# Mutating a nanobody against a Tenacibaculum pentapeptide repeat protein

The target is a pentapeptide repeat-containing protein from Tenacibaculum, possibly a single domain of it.

Target sequence: MNDYYDNETFKKVAFTNDQISRSDFDFCIFENCDFSDMHIVNSEFLECEFIDCNLSNTRLKESSFKEVHFYSSKLLGIKFYEIDPFLLKINFTDCQVDYSSFYQLKMQNFQFVNCSVKEVDFTEANLQFSYFDDCDLLGSIFEASDLRNVNFKTARNFSIDLESNRVEKAIFSKDNVANLLEKYKIKIVS

Starting nanobody, numbered sequentially along the chain: QVQLQESGGGLVQAGGSLRLSCAASGRTPWLINMGWYRQAPGKERELVATIYPNGITEYADSVRGRFTIARDNAKNTVYLQMNSLNPEDTAVYYCNALVFSARRDEDIDYWGQGTQVTVSS

Backbone model:
């Protein structure tokens, strides 16, 4: 039986693996907490917020994230494909998610706002209706991904092969649509 | 819980314009979309326009090109700009928010009270 926390704020708390694992957090806020290099095992986060937190290289195996928001947080090198996919819904604002993997993740409607999303693996991810608002996608991989209705209007530095991804109704701006042609090495002028 | 407050309805001559507003308040839920529906006397409520959090919009064929839906995330407000109005646009216009609730494992519709739009010849 997991420990249960409801409507609590954890500010600058130095959790141990045992204190954060096998715990159910409902409507909780984590502020300025450092989870880096930790293992959070079999925990549930329901309608939780993480603000100014460091989760870099955190192992999240078998933990679930249901309507979770990350603000101003570092999530470098996270293997998101290891989390419990049931009711998975996450948004990121002002975050760094570099070097993470969303391999094969069902991540429809995810919002990335003003995020660093560099060297991220989206191979075979379902990203339908997601938004990369003012995000830097340098080096990120989209292979066999479902990008239908994804908004890339303000995204930067992406490289997406239209033939290996589903892209129907995806949104690009006139300024960044040329990124889709980079592999052909053509010269584009105004 | 989400509460929706509409404004901006009224009487307008054919060919005129109106702008409806819908302000949302309450806890920030997982929003799927927001939109406008309308119901004319003796008819079923019908979708007019939808906007998704990522900015994608959808319109009923009868209003495409004349109506524009937009969202101001900072004010948590959705607008419907209605141009080139004709008498067939006369209806009560309802703001809608479709929200997912993980606690209930279901999609929940929230509705405003409605605002009357009347287009005279």
């Amino acid at each position: 039986m997991n420990d249960y926390y409801d409507n609590e704020t954890f500010k600058k708390v130095a959790f141990t693996n045992d204190q954060i694992s096998r715990s159910d957090f409902d409507f909780c806020i984590f502020e300025n907490c450092d989870f880096s290099d930790m293992h959070i095992v079999n925990s549930e986060f329901l309608e939780c917020e993480f603000i100014d937190c460091n989760l870099s290289n955190t192992r999240l195996k078998e933990s679930s994230f249901k309507e979770v928001h990350f603000y101003s947080s570092k999530l470098l090198g996270i293997k998101f494909y290891e989390i419990d996919p049931f009711l998975l819904k996450i948004n990121f604002t002002d975050c760094q998610v570099d070097y993470s993997s969303f391999y094969q993740l069902k991540m429809q409607n995810f919002q990335f706002v003003n995020c660093s999303v560099k060297e991220v693996d989206f191979t075979e991810a379902n990203l339908q209706f997601s938004y990369f608002d003012d995000c830097d996608l340098l080096g990120s991989i989209f292979e066999a991904s479902d990008l239908r209705n994804v908004n890339f209007k303000t995204a930067r530095n992406f490289s997406i092969d239209l033939e290996s991804n589903r892209v129907e109704k995806a949104i690009f701006s006139k300024d960044n649509v040329a990124n889709l042609l980079e592999k052909y090495k053509i010269k584009i002028v105004s | 819980q989400v509460q929706l407050q509409e404004s901006g309805g009224g009487l307008v001559q054919a060919g005129g314009s109106l702008r409806l507003s819908c302000a949302a308040s309450g806890r920030t839920p997982w929003l799927i979309n927001m939109g406008w529906y309308r119901q004319a006397p003796g008819k079923e409520r019908e979708l007019v326009a939808t906007i998704y959090p990522n900015g994608i919009t959808e319109y009923a064929d009868s209003v495409r090109g004349r109506f524009t839906i937009a969202r101001d995330n900072a004010k948590n407000t959705v607008y419907l700009q209605m141009n080139s109005l004709n008498p067939e646009d006369t209806a009560v216009y309802y703001c809608n928010a479709l929200v997912f609730s993980a606690r209930r494992d279901e999609d929940i519709d929230y509705w405003g009270q409605g605002t009357q739009v009347t287009v005279s010849s």

All structures and outcomes below are computed predictions that have not been verified by measurement.

## CDR3 and its surroundings

The first trial made the CDR3 mutations F100L/R103Y in the starting design, which served as the reference, meaning the best design so far. F100 lay against target L87 and K89, while R103 formed salt bridges with target D26 and E47 and rested on L46. After F100L/R103Y, the binder was predicted to bind more loosely. The variant could not be placed reliably on the target, so its contacts were unknown. Losing an aromatic ring, a positive charge or both may have been responsible.

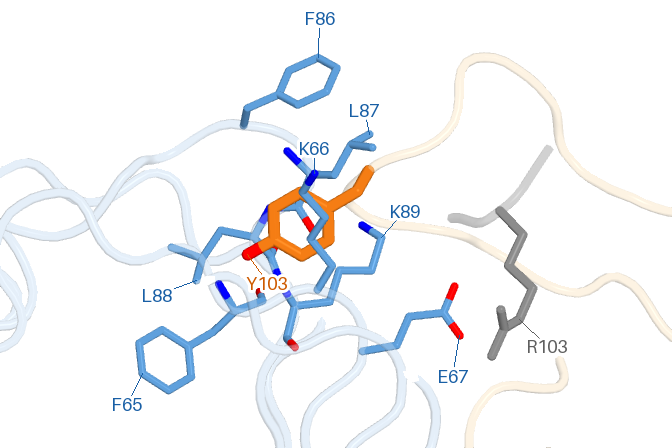
R103Y, with the variant overlaid on the earlier design's pose near target K66, E67, L87 and K89; old side chains are gray, new ones orange and target residues blue. These views use one predicted model apiece and draw its polar contacts as dashes; the text counts only contacts that most of the models share.

D105I replaced a CDR3 aspartate that only grazed target L87. Under this variant, the predicted interaction was strongly favoured, and it became the reference. I105 settled against L87. A leucine offers a carboxylate no polar partner, so removing the charge may have helped as much as adding a hydrophobic contact.

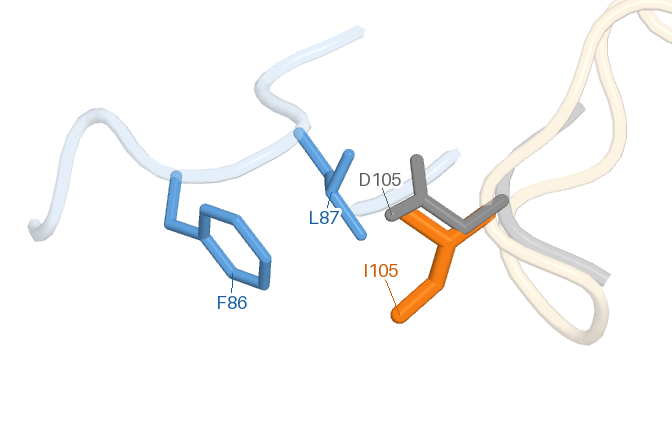
D105I beside target F86 and L87.

E106G/I108V changed two CDR3 residues that had no lasting contact with the target. In this binder, the pair boosted predicted binding and was carried forward. G106 brushed target L87, while V108 stayed out of contact. Extra flexibility or one less negative charge might explain the gain, but neither mutation was tested alone.

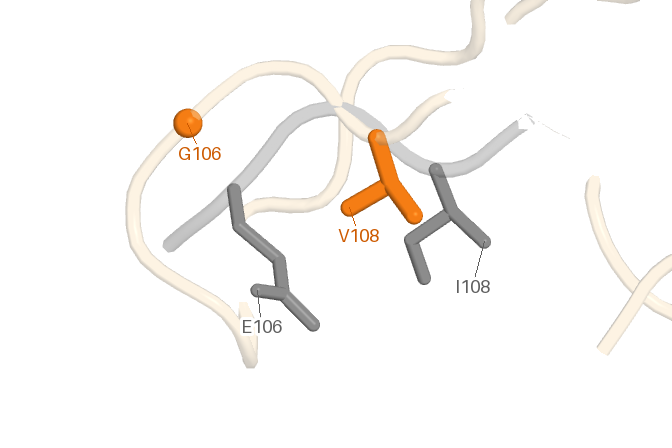
E106G/I108V, with no target residue near enough to be drawn.

P53A/I105G altered a CDR2 proline that lightly touched target Q111 and Y131, along with the isoleucine resting on target L87. The variant showed improved binding in the model and became the reference. A53 kept only a faint contact with Q111, G105 merely skimmed L87, and binder R27 lost its salt bridge to target E47. These thinner contacts do not explain the gain, although they suggest that a hydrophobic side chain at 105 was dispensable.

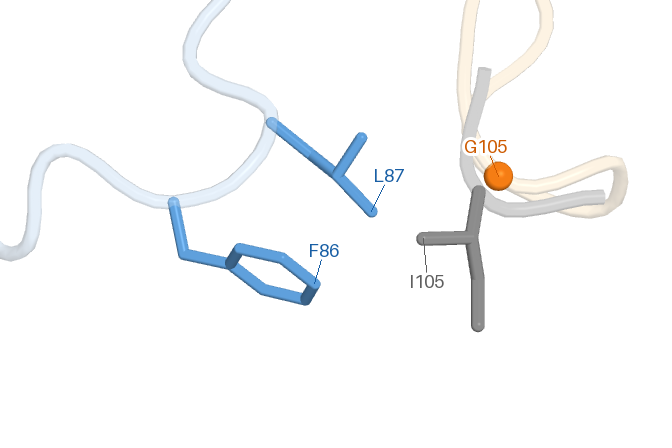
I105G beside target F86 and L87.

## Charged contacts in CDR3 and CDR2

R103H replaced the arginine that paired with target D26 and E47 and lay against L46. After R103H, the binder was expected to bind about as before, and the reference was retained. H103 kept the L46 contact and hydrogen-bonded to E47, while binder A102 lost contact with target L87. A polar ring that can donate a hydrogen bond apparently made up for the salt bridges.

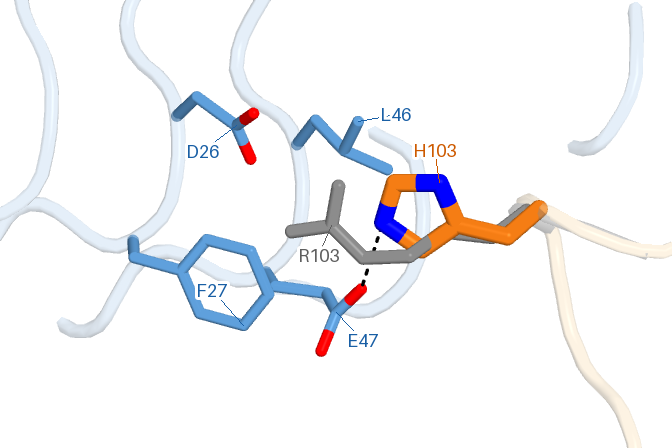
R103H among target D26, F27, L46 and E47.

E58Q neutralised a CDR2 glutamate at the fringe of target K169. Under this variant, the modelled interaction was disfavoured. Q58 made no persistent contact. Elsewhere, binder W30 traded target V68 and I90 for H69, binder A102 left target L87, and binder L31 gained a backbone hydrogen bond to target Q111. The glutamate's attraction to the lysine may have mattered despite their slight contact.

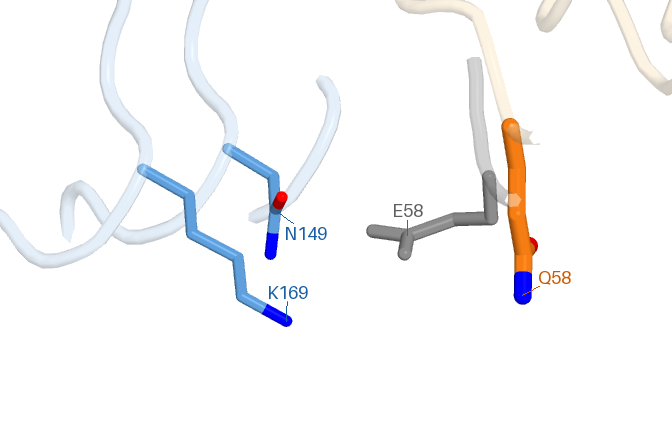
E58Q near target N149 and K169.

## CDR3 backbone freedom

G106I put a branched side chain on the glycine that brushed target L87. In this binder, G106I greatly reduced predicted binding. I106 found no stable partner, and binder W30 lost target V68, K89 and I90 while gaining H69. Binder R27 picked up target F27 and a salt bridge to E49, evidently without compensating. Isoleucine probably restricted a loop shape that glycine allowed, disturbing contacts well beyond the mutation.

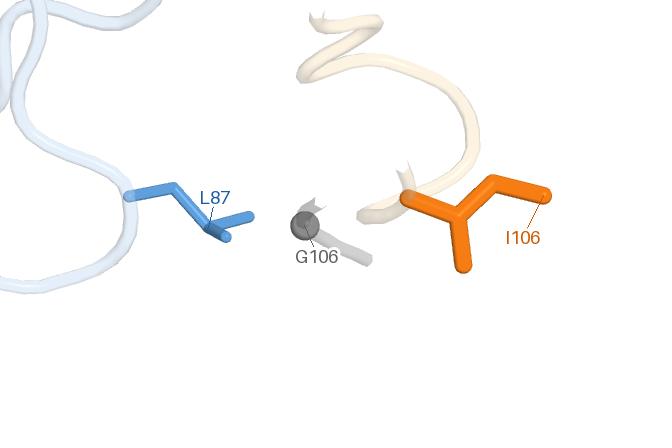
G106I near target L87.

## CDR2 and the surface around target F129

N54S/G105Y changed both CDR2 and CDR3. N54 hydrogen-bonded to the backbone of target F129, S130 and N149, nestled against F129, Y131 and N151, and bonded to N151 through its own backbone. G105 skimmed target L87. The variant showed reduced binding in the prediction. S54 kept only the backbone bond to N151, while Y105 gained packing against target F86 and L87, and binder W30 reached target H69. Serine was probably too short to maintain the asparagine's network, though the tyrosine could also have contributed.

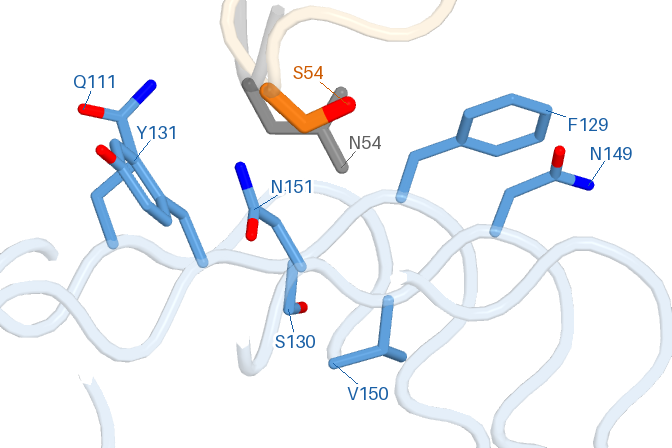
N54S among target F129, S130, Y131, N149 and N151.

N54Y/R103H replaced the same hydrogen-bonding asparagine and the arginine paired with target D26 and E47. After these mutations, the binder was predicted to bind far more loosely. Y54 leaned on target Y131 and kept the backbone bond to N151, but lost the other hydrogen bonds. H103 again bonded to E47. Since R103H alone had been roughly neutral, the likelier cause was the tyrosine, whose bulky ring could not stand in for a compact amide.

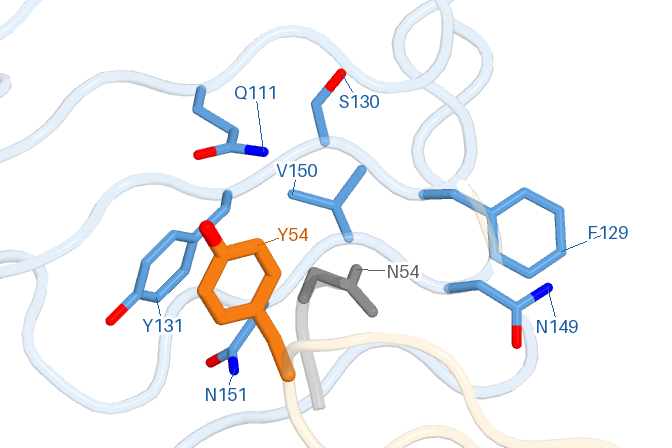
N54Y among target F129, S130, Y131, N149 and N151.

Y52I removed a CDR2 aromatic ring that lay against target F129. Under this variant, the computed interaction was disfavoured. I52 still contacted F129, and binder R27 regained target F27 and its salt bridge to E47. A broad ring may simply have suited the phenylalanine better than a branched aliphatic group did.

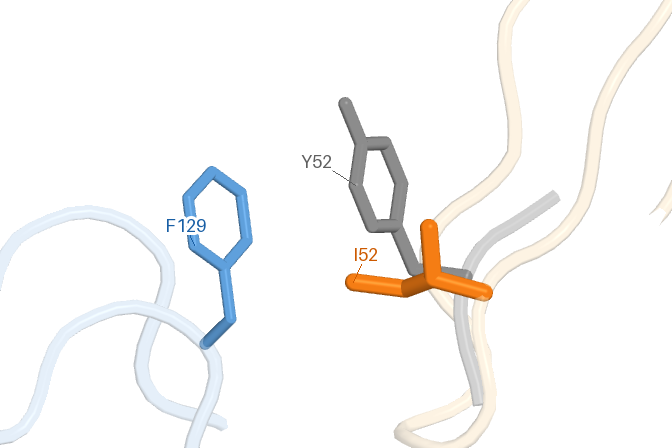
Y52I beside target F129.

N54L/G105D exchanged the asparagine bonded to the target backbone for a similarly sized nonpolar residue, and restored aspartate where glycine skimmed target L87. In this binder, the pair sharply reduced predicted binding. L54 touched only target Y131 and made no hydrogen bonds, while D105 grazed L87. Binder W30 gained a hydrogen bond to target E67 but lost V68. Both mutations plausibly hurt, since leucine cannot satisfy backbone polar groups and replacing D105 had earlier helped.

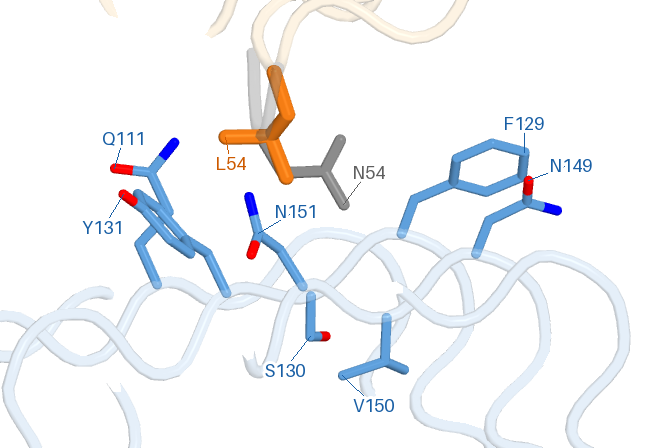
N54L among target F129, S130, Y131, N149 and N151.

I56L/R103H changed a CDR2 isoleucine lying against target N149 and I171, together with the arginine paired with target D26 and E47. The variant showed reduced binding in the model. L56 kept its neighbours and added target F129, H103 hydrogen-bonded to both acids and reached target F27, and binder A102 lost target L87. The contacts gave no clear explanation, but the neutral result for R103H alone pointed to leucine's different shape.

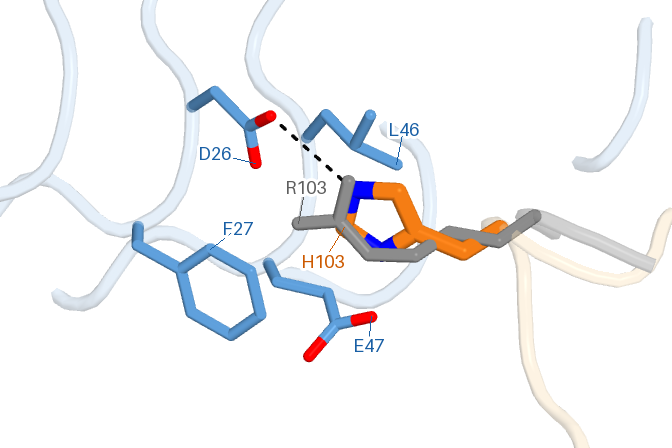
R103H among target D26, F27, L46 and E47.

## The rim of the interface

S101E replaced a CDR3 serine in glancing contact with target E67. After S101E, the binder was expected to bind more loosely. E101 remained at the edge of E67, binder W30 swapped target I90 for H69, and binder L31 gained a backbone hydrogen bond to target Q111. Repulsion between the neighbouring glutamates was a likely cause.

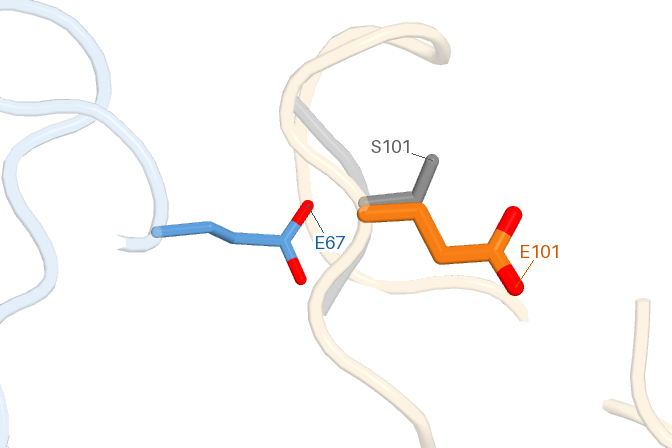
S101E beside target E67.

E58S/G105N changed the glutamate near target K169 and the glycine near target L87. Under this variant, the predicted interaction was disfavoured. S58 lost touch with the target, N105 only brushed F86 and L87, and binder W30 lost target I90, although binder L31 again bonded to target Q111. The result fitted a preference for negative charge at 58, but the asparagine's share was unknown.

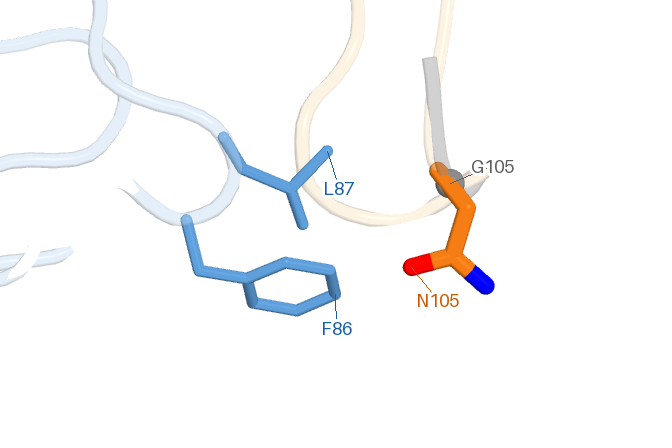
G105N beside target F86 and L87.

I32G/E58V altered a CDR1 isoleucine that grazed target N109 and the glutamate near target K169. In this binder, the pair reduced predicted binding. Neither new residue held a target contact, though binder R27 recovered its salt bridge to target E47. Losing the charge at 58 may again have been costly, and glycine could also have loosened CDR1.

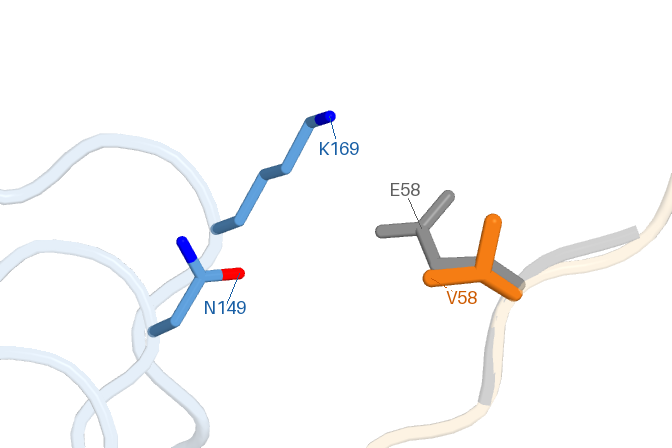
E58V near target N149 and K169.

## The whole interface

The best design carried P53A/D105G/E106G/I108V. It had a confidently modelled interface and was predicted to bind far better than the start.

Final sequence: QVQLQESGGGLVQAGGSLRLSCAASGRTPWLINMGWYRQAPGKERELVATIYANGITEYADSVRGRFTIARDNAKNTVYLQMNSLNPEDTAVYYCNALVFSARRGGDVDYWGQGTQVTVSS

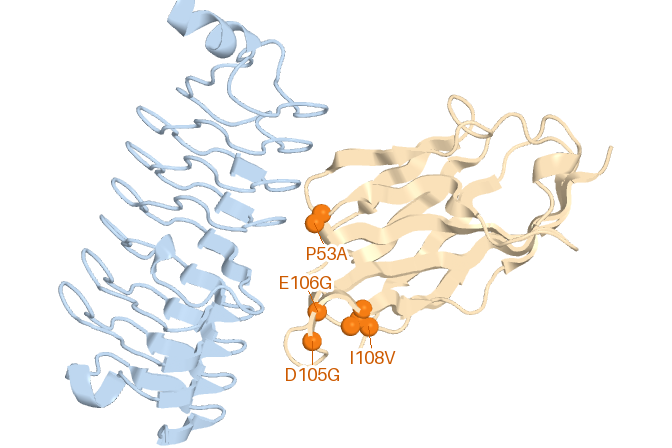
The final complex, with the target pale blue, the binder pale orange and side chains that differ from the start as orange spheres.

The predictions favour keeping the binder's central contacts. W30, never mutated, lay across target E67, V68, K89, I90 and N91, and several weaker variants lost part of that footprint. F100 covered target E67, L87 and K89, while the small A102 fitted against K66, E67 and L87 and bonded to E67 through its backbone. Position 103 appears to need a hydrogen-bond donor facing target D26 and E47, with arginine and histidine about equal.

In CDR2, the predictions favour an aromatic residue at 52 against target F129, asparagine at 54 to engage the target backbone, isoleucine at 56 against target N149 and I171, and glutamate at 58 near target K169.

In CDR3, they favour glycine at 106 and an uncharged residue at 105, glycine in the best design. The changes to avoid are acids at 101 or 105, a bulky branched residue at 106, and replacements that break the hydrogen bonds of N54.